Side-chain replacements in a minibinder for an Activator of Hsp90 ATPase homologue domain

The target is the Activator of Hsp90 ATPase homologue 1/2-like C-terminal domain-containing protein from Tessaracoccus.

Target sequence: MQTADPAADLTNLEVSLAVHKPLADVWSALMTPPGNEALLGTGGRLGSKGDDWRATDGSYGVTRSFHPMEQIRFSWHADGEAPRTVVDLRLSDQDGHTRLDLAQDRLPVDADLDALSSHWEDALTRLADLA

Starting binder: QAEIRRRRERRRMLRRMEFYYRWLRRRGADPRQYERFQRLMERLQDDPEDMRIEFNLMMDQVEAWLEDEEEERRRRRRRRRQ

Structure prediction before any mutation:
Amino acid sequence: MQTADPAADLTNLEVSLAVHKPLADVWSALMTPPGNEALLGTGGRLGSKGDDWRATDGSYGVTRSFHPMEQIRFSWHADGEAPRTVVDLRLSDQDGHTRLDLAQDRLPVDADLDALSSHWEDALTRLADLA
Amino acid sequence: QAEIRRRRERRRMLRRMEFYYRWLRRRGADPRQYERFQRLMERLQDDPEDMRIEFNLMMDQVEAWLEDEEEERRRRRRRRRQ
């Protein structure tokens, strides 16, 4: 596809959150329109694989894979000029509660990792509060 | 000068779209991607800023398709070694 990107100049981030609610409840909340918007921003909708969305904050992306109660992967751009990144959200059971693990790959090496980590931590917190 | 840069960007986007569209077509891509490509071509002259986002969305969908093909090839290689 896009071949102009030097593979050696990318980085990534990871954030995690423990949610004191059952995995099925967190997943069910995520799959509602408010849960989609908690993750992606107002206007965000995960839809089916290959579906896209645009959030009101200017971000946008495409759903890439979707495994119930386990994983969601999507592409994500902060704005029209931002290069593609890939976000991988995994859900797992921890003693009857939920662990959320989010990774964002393909970040430019000059990306503001603290700001992006805060962005995703806020998103996961909003999702946890809904569940 | 801004106009010239914008036209070069549009042409670059169109060439990349056409390249991947032909590649997807040869491999049996989803007909909905063809319809999306046509709509994008029609809108290219109307709203260049909206075009950038639509171009990126189209390329993201192509990349998702490429990822699926690569994963399926890896599964086939593992089965042949069994």

Every structure and outcome described here is a computed prediction, and none rests on a binding measurement.

1. The first mutant carries R36->K in the binder's second helix, where arginine forms a salt bridge with target D52. The predicted effect is neutral, and the parent stays. Lysine finds no lasting partner and binder D50 loses its bridge to target R54, so both pairs seem dispensable here.

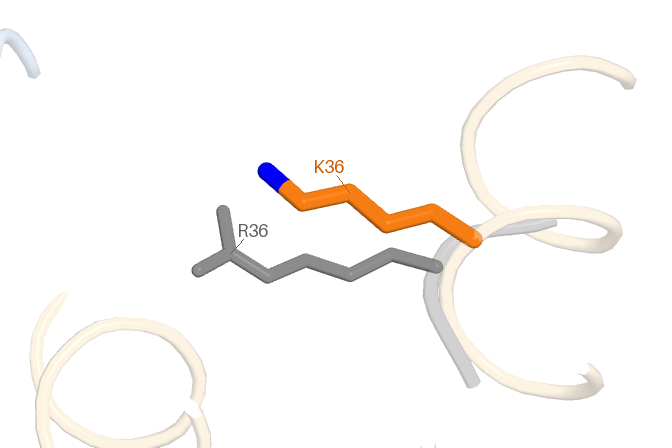
R36->K, with the old binder overlaid on the new pose and no target residue near enough to draw (close-ups show old side chains gray, new ones orange and target residues blue). Dashes in these pictures mark polar contacts in a single prediction; a bond that most other predictions lack is treated as absent in the text.

2. L40->H, D50->Q and Q61->L come together. L40 has no stable contact; in the third helix, D50 pairs with target R54, while Q61 hydrogen-bonds to the target's G50 backbone and touches its V62. A predicted gain makes this mutant the parent. H40 stays free, Q50 grazes R54, L61 rests on G50, and binder Q33 now engages target K49, G50 and D51. Leucine may suit the exposed glycine surface, but no replacement is isolated.

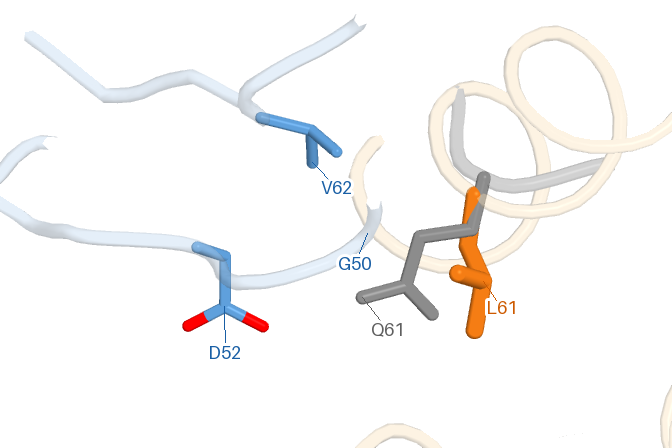
Q61->L beside target G50, D52 and V62.

3. E71->H alters a third-helix residue with no persistent target contact. No change is expected, and the parent is kept. Histidine is equally unengaged, suggesting that this position lies outside the working interface.

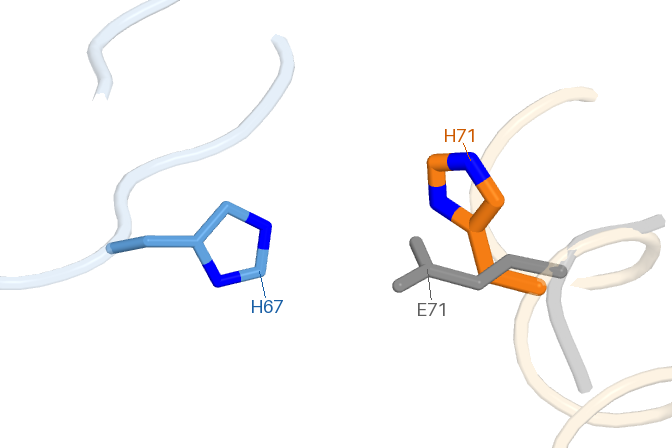
E71->H near target H67.

4. Binder E67 bridges to target R64 and R73 before the replacement E67->L. The mutant is predicted to match the parent, which stays. Leucine lies against R64, and nonpolar contact with the arginine's stem may offset the lost charge pairs.

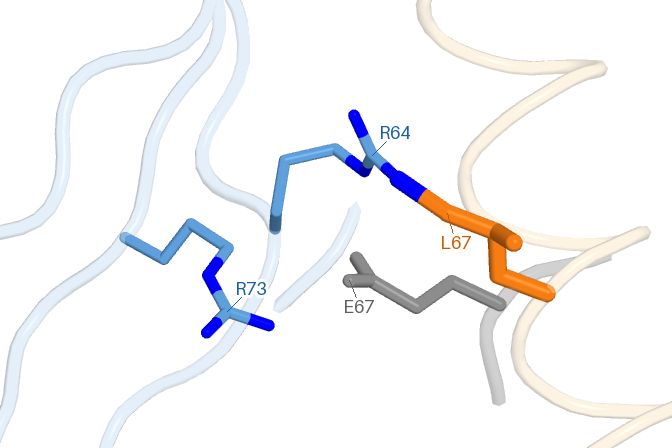
E67->L with target R64 and R73.

5. L57->R changes a third-helix leucine seated on target D52, Y60 and G61. This is expected to hurt and is dropped. Arginine bridges to D52 and hydrogen-bonds to the target's W53 backbone, but loses G61. The new polar bonds apparently cannot replace leucine's fit against this strand surface.

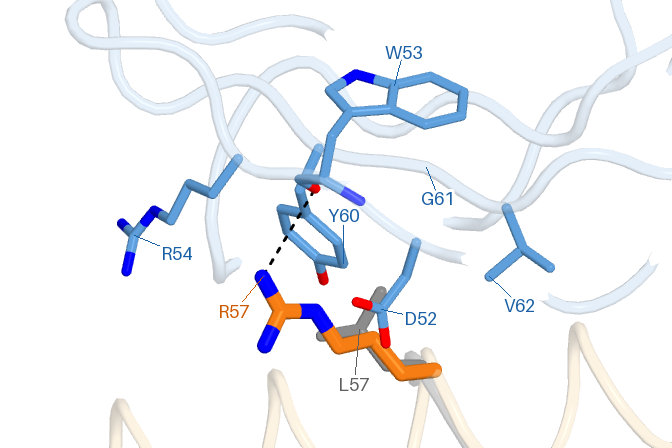
L57->R among target D52, W53, R54, Y60, G61 and V62.

6. Q33->K replaces a second-helix residue that touches target G50 and hydrogen-bonds to D51 and the K49 backbone. The prediction is level, leaving the parent in place. Lysine keeps G50, bonds to target S48 and bridges to D51, probably an even exchange of polar contacts.

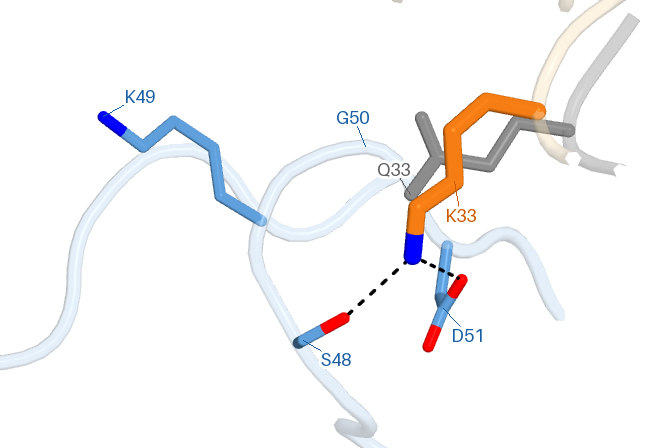
Q33->K with target S48, K49, G50 and D51.

7. The next mutant combines E54->I, E67->D and E71->A. Of the old residues, only E67 has stable partners in this parent, target R64 and R73. A predicted loss rules it out. I54 brushes target R54, A71 is free, and the shorter D67 reaches only R64. Since leucine at 67 gives up both bridges harmlessly, the lost R73 pair is an incomplete explanation.

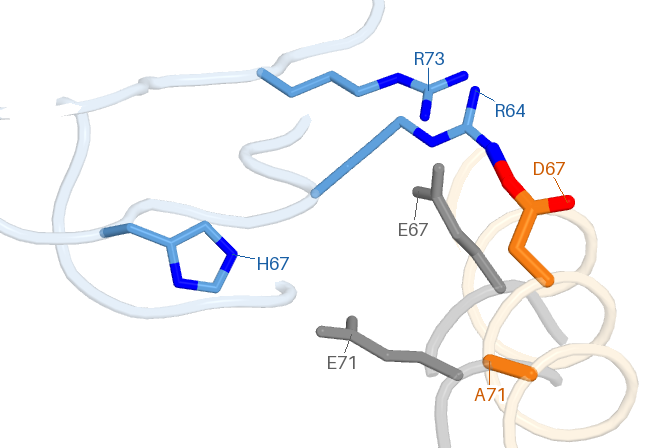
E67->D and E71->A near target R64, H67 and R73.

8. L57->N returns to the leucine covering target D52, Y60 and G61. It is expected to hurt badly and is discarded. Asparagine hydrogen-bonds to D52 and touches target V62 but leaves Y60 and G61, while binder D60 loses its packing against target H77. Together with the arginine mutant, this suggests that position 57 needs nonpolar bulk.

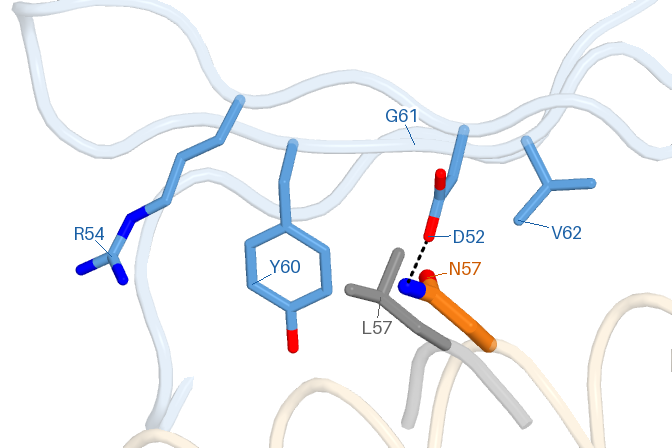
L57->N among target D52, R54, Y60, G61 and V62.

9. R52->V, A64->D and D68->E all fall in the third helix. R52 skims target G80, A64 skims K49, T63 and R64, and D68 bridges to K49. The result is a predicted loss, so the parent stands. V52 remains marginal, E68 keeps the bridge, and D64 pairs with K49 and R64. Stripping water from that carboxylate may cost more than its bridges return, though the three replacements cannot be separated.

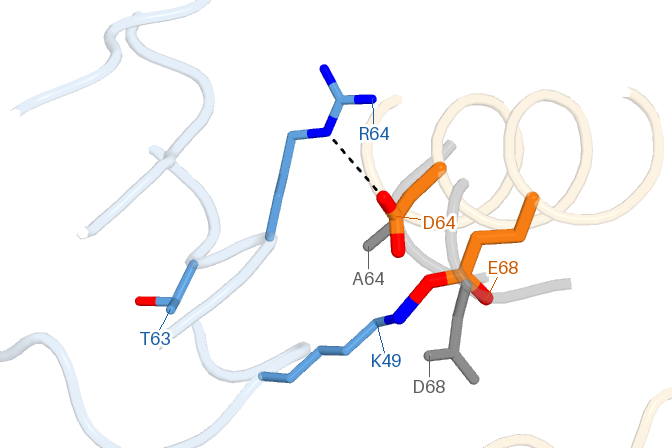
A64->D and D68->E with target K49, T63 and R64.

10. A64->L alone enlarges the alanine that lightly touches target K49, T63 and R64. It is expected to help, and the mutant becomes the parent. Leucine nestles against K49 and R64, whose long aliphatic stems plausibly offer a nonpolar surface that alanine leaves unfilled. Binder E49, R52 and N56 also gain contacts with target G80.

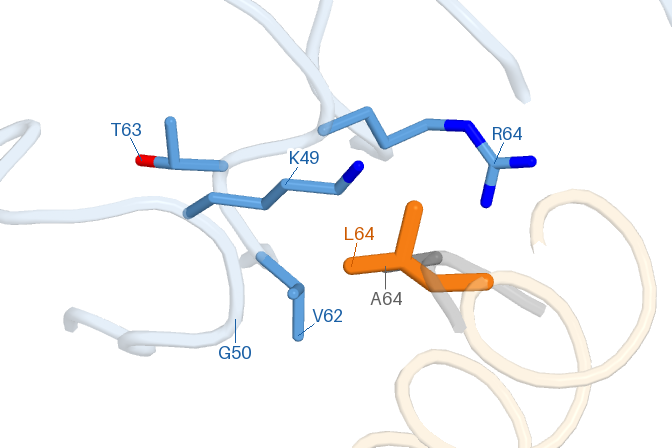
A64->L among target K49, G50, V62, T63 and R64.

11. R8->A and R43->E, at binder positions without stable contacts, accompany I53->V, where isoleucine lies on target R54, Y60 and G80. Neither gain nor loss is predicted, and none is retained. A8 and E43 are unengaged, while valine keeps R54 and Y60, which may be the contacts that matter.

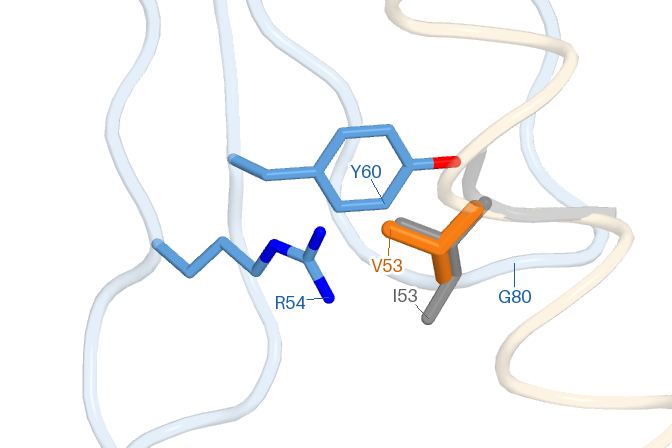
I53->V with target R54, Y60 and G80.

12. I4->A, at a first-helix position off the interface, is paired with R36->K. Here R36 bridges to target D52 but sits near the like-charged R54. The pair is expected to hurt and is set aside. K36 moves to target G50 and D51, binder Q33 loses its contacts there, and binder H40 and R43 reach D52. These shifts do not clearly explain the loss.

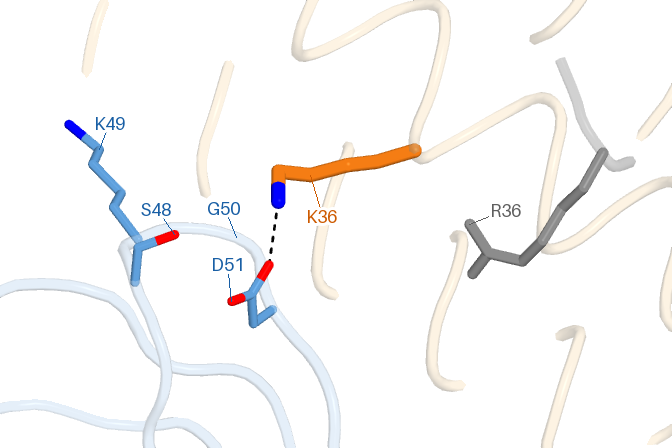
R36->K beside target S48, K49, G50 and D51, with the old binder overlaid on the new pose.

13. This mutant carries N56->Y, E63->S and D68->N. N56 touches target H77 and hydrogen-bonds to Y60 and the G80 backbone; E63 and D68 bridge to target R84 and K49, respectively. The predicted outcome is a tie, and the parent continues. Tyrosine spreads over target Y60, H77, G80, A82 and P83, while S63 and N68 hydrogen-bond to R64 and K49. Broader packing may balance the lost bridges.

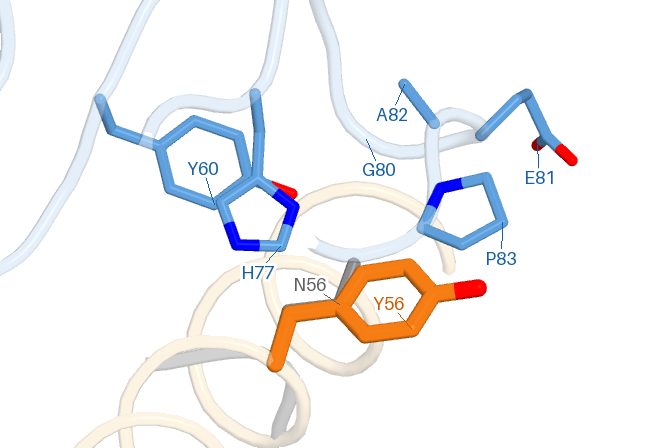
N56->Y with target Y60, H77, G80, E81, A82 and P83.

14. R43->E by itself reverses a second-helix charge that has no lasting target partner. It is expected to make no difference and is not kept. Glutamate also makes no contact, so the charge seems unimportant in this pose.

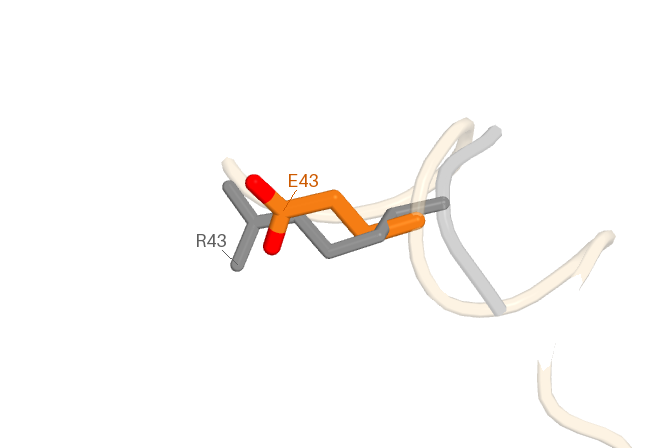
R43->E, with no target residue near enough to draw.

15. E54->G, D60->N and E67->Q remove three acidic groups. E54 now bridges to target R54, and E67 to R64 and R73. D60 touches target V62, hydrogen-bonds to S75 and H77, and bridges to R84. A large predicted loss excludes the mutant. G54 scarcely meets R54, Q67 only hydrogen-bonds to R64, and N60 keeps H77's hydrogen bond but loses S75 and the bridge. Weaker charge complementarity is a likely cause, although glycine may also destabilize the helix.

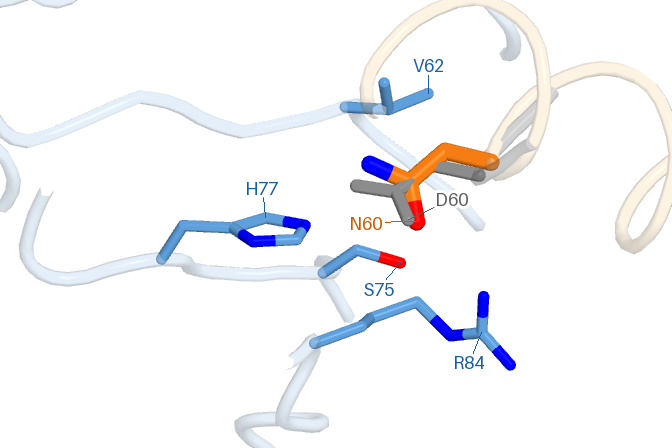
D60->N with target V62, S75, H77 and R84.

16. Y34->L joins R36->K in the second helix. Y34 has no stable target contact, and R36 pairs with target D52 close to R54. This mutant gives a predicted gain and becomes the parent. L34 is unengaged; K36 bonds to the target's K49 backbone and D51, taking over from binder Q33, while binder H40 and R43 meet D52. Mutant 12 rearranges similarly with the opposite outcome, so the contacts do not explain the gain; position 34 may act through the binder's own packing.

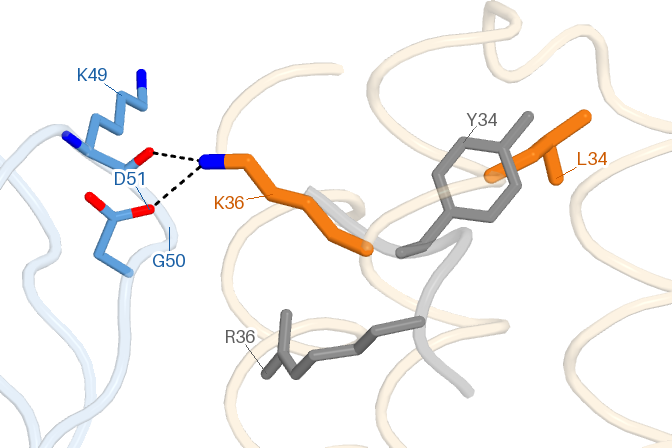
R36->K and Y34->L with target K49, G50 and D51, the old binder overlaid on the new pose.

17. L64->H and E67->A replace the leucine lying against target K49 and R64 and the glutamate bridging to R64 and R73. The expected effect is neutral, so the parent remains. Histidine touches target V62, R64 and S75 and bonds to the V62 backbone, A67 grazes R64, and binder D60 loses its R84 bridge. The new contacts may compensate for those surrendered.

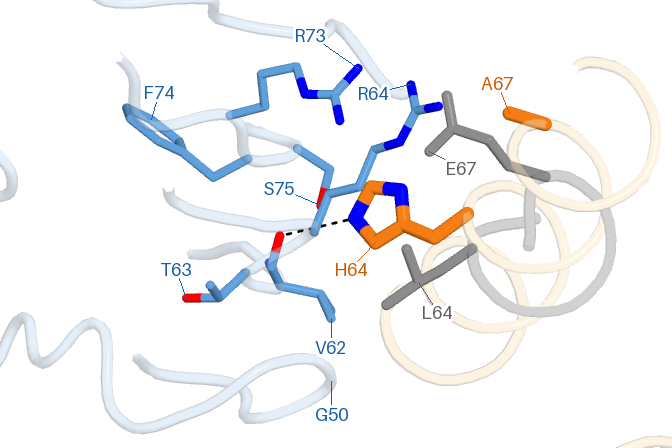
L64->H and E67->A near target G50, V62, T63, R64, R73, F74 and S75.

The best design is mutant 16, carrying Y34->L, R36->K, L40->H, D50->Q, Q61->L and A64->L. It has a confidently modelled interface and a large predicted gain over the start.

Final binder: QAEIRRRRERRRMLRRMEFYYRWLRRRGADPRQLEKFQRHMERLQDDPEQMRIEFNLMMDLVELWLEDEEEERRRRRRRRRQ

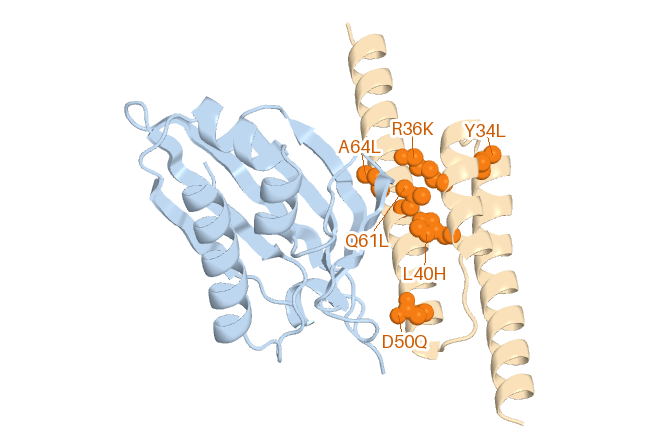
The final complex, with the target pale blue, the binder pale orange and side chains that differ from the start as orange spheres.

The predictions favor a binder whose third helix lays nonpolar side chains across the target's strands. The clearest cases are leucine at 57, over target D52, Y60 and G61, and leucine at 64, against K49 and R64, where histidine is tolerated alongside E67->A. With less direct support, they favor isoleucine or valine at 53 and leucine at 61. Around this core, the best design places asparagine at 56 against target Y60 and H77, aspartate at 60 against S75, H77 and R84, and lysine at 36 against D51, though that lysine shows no benefit alone.

The predictions disfavor arginine and especially asparagine at 57 and, less certainly, aspartate at 64. Binder E67 can be exchanged, but removing the acids at 54, 60 and 67 together is best avoided. An added salt bridge is not in itself enough for a predicted gain against this target.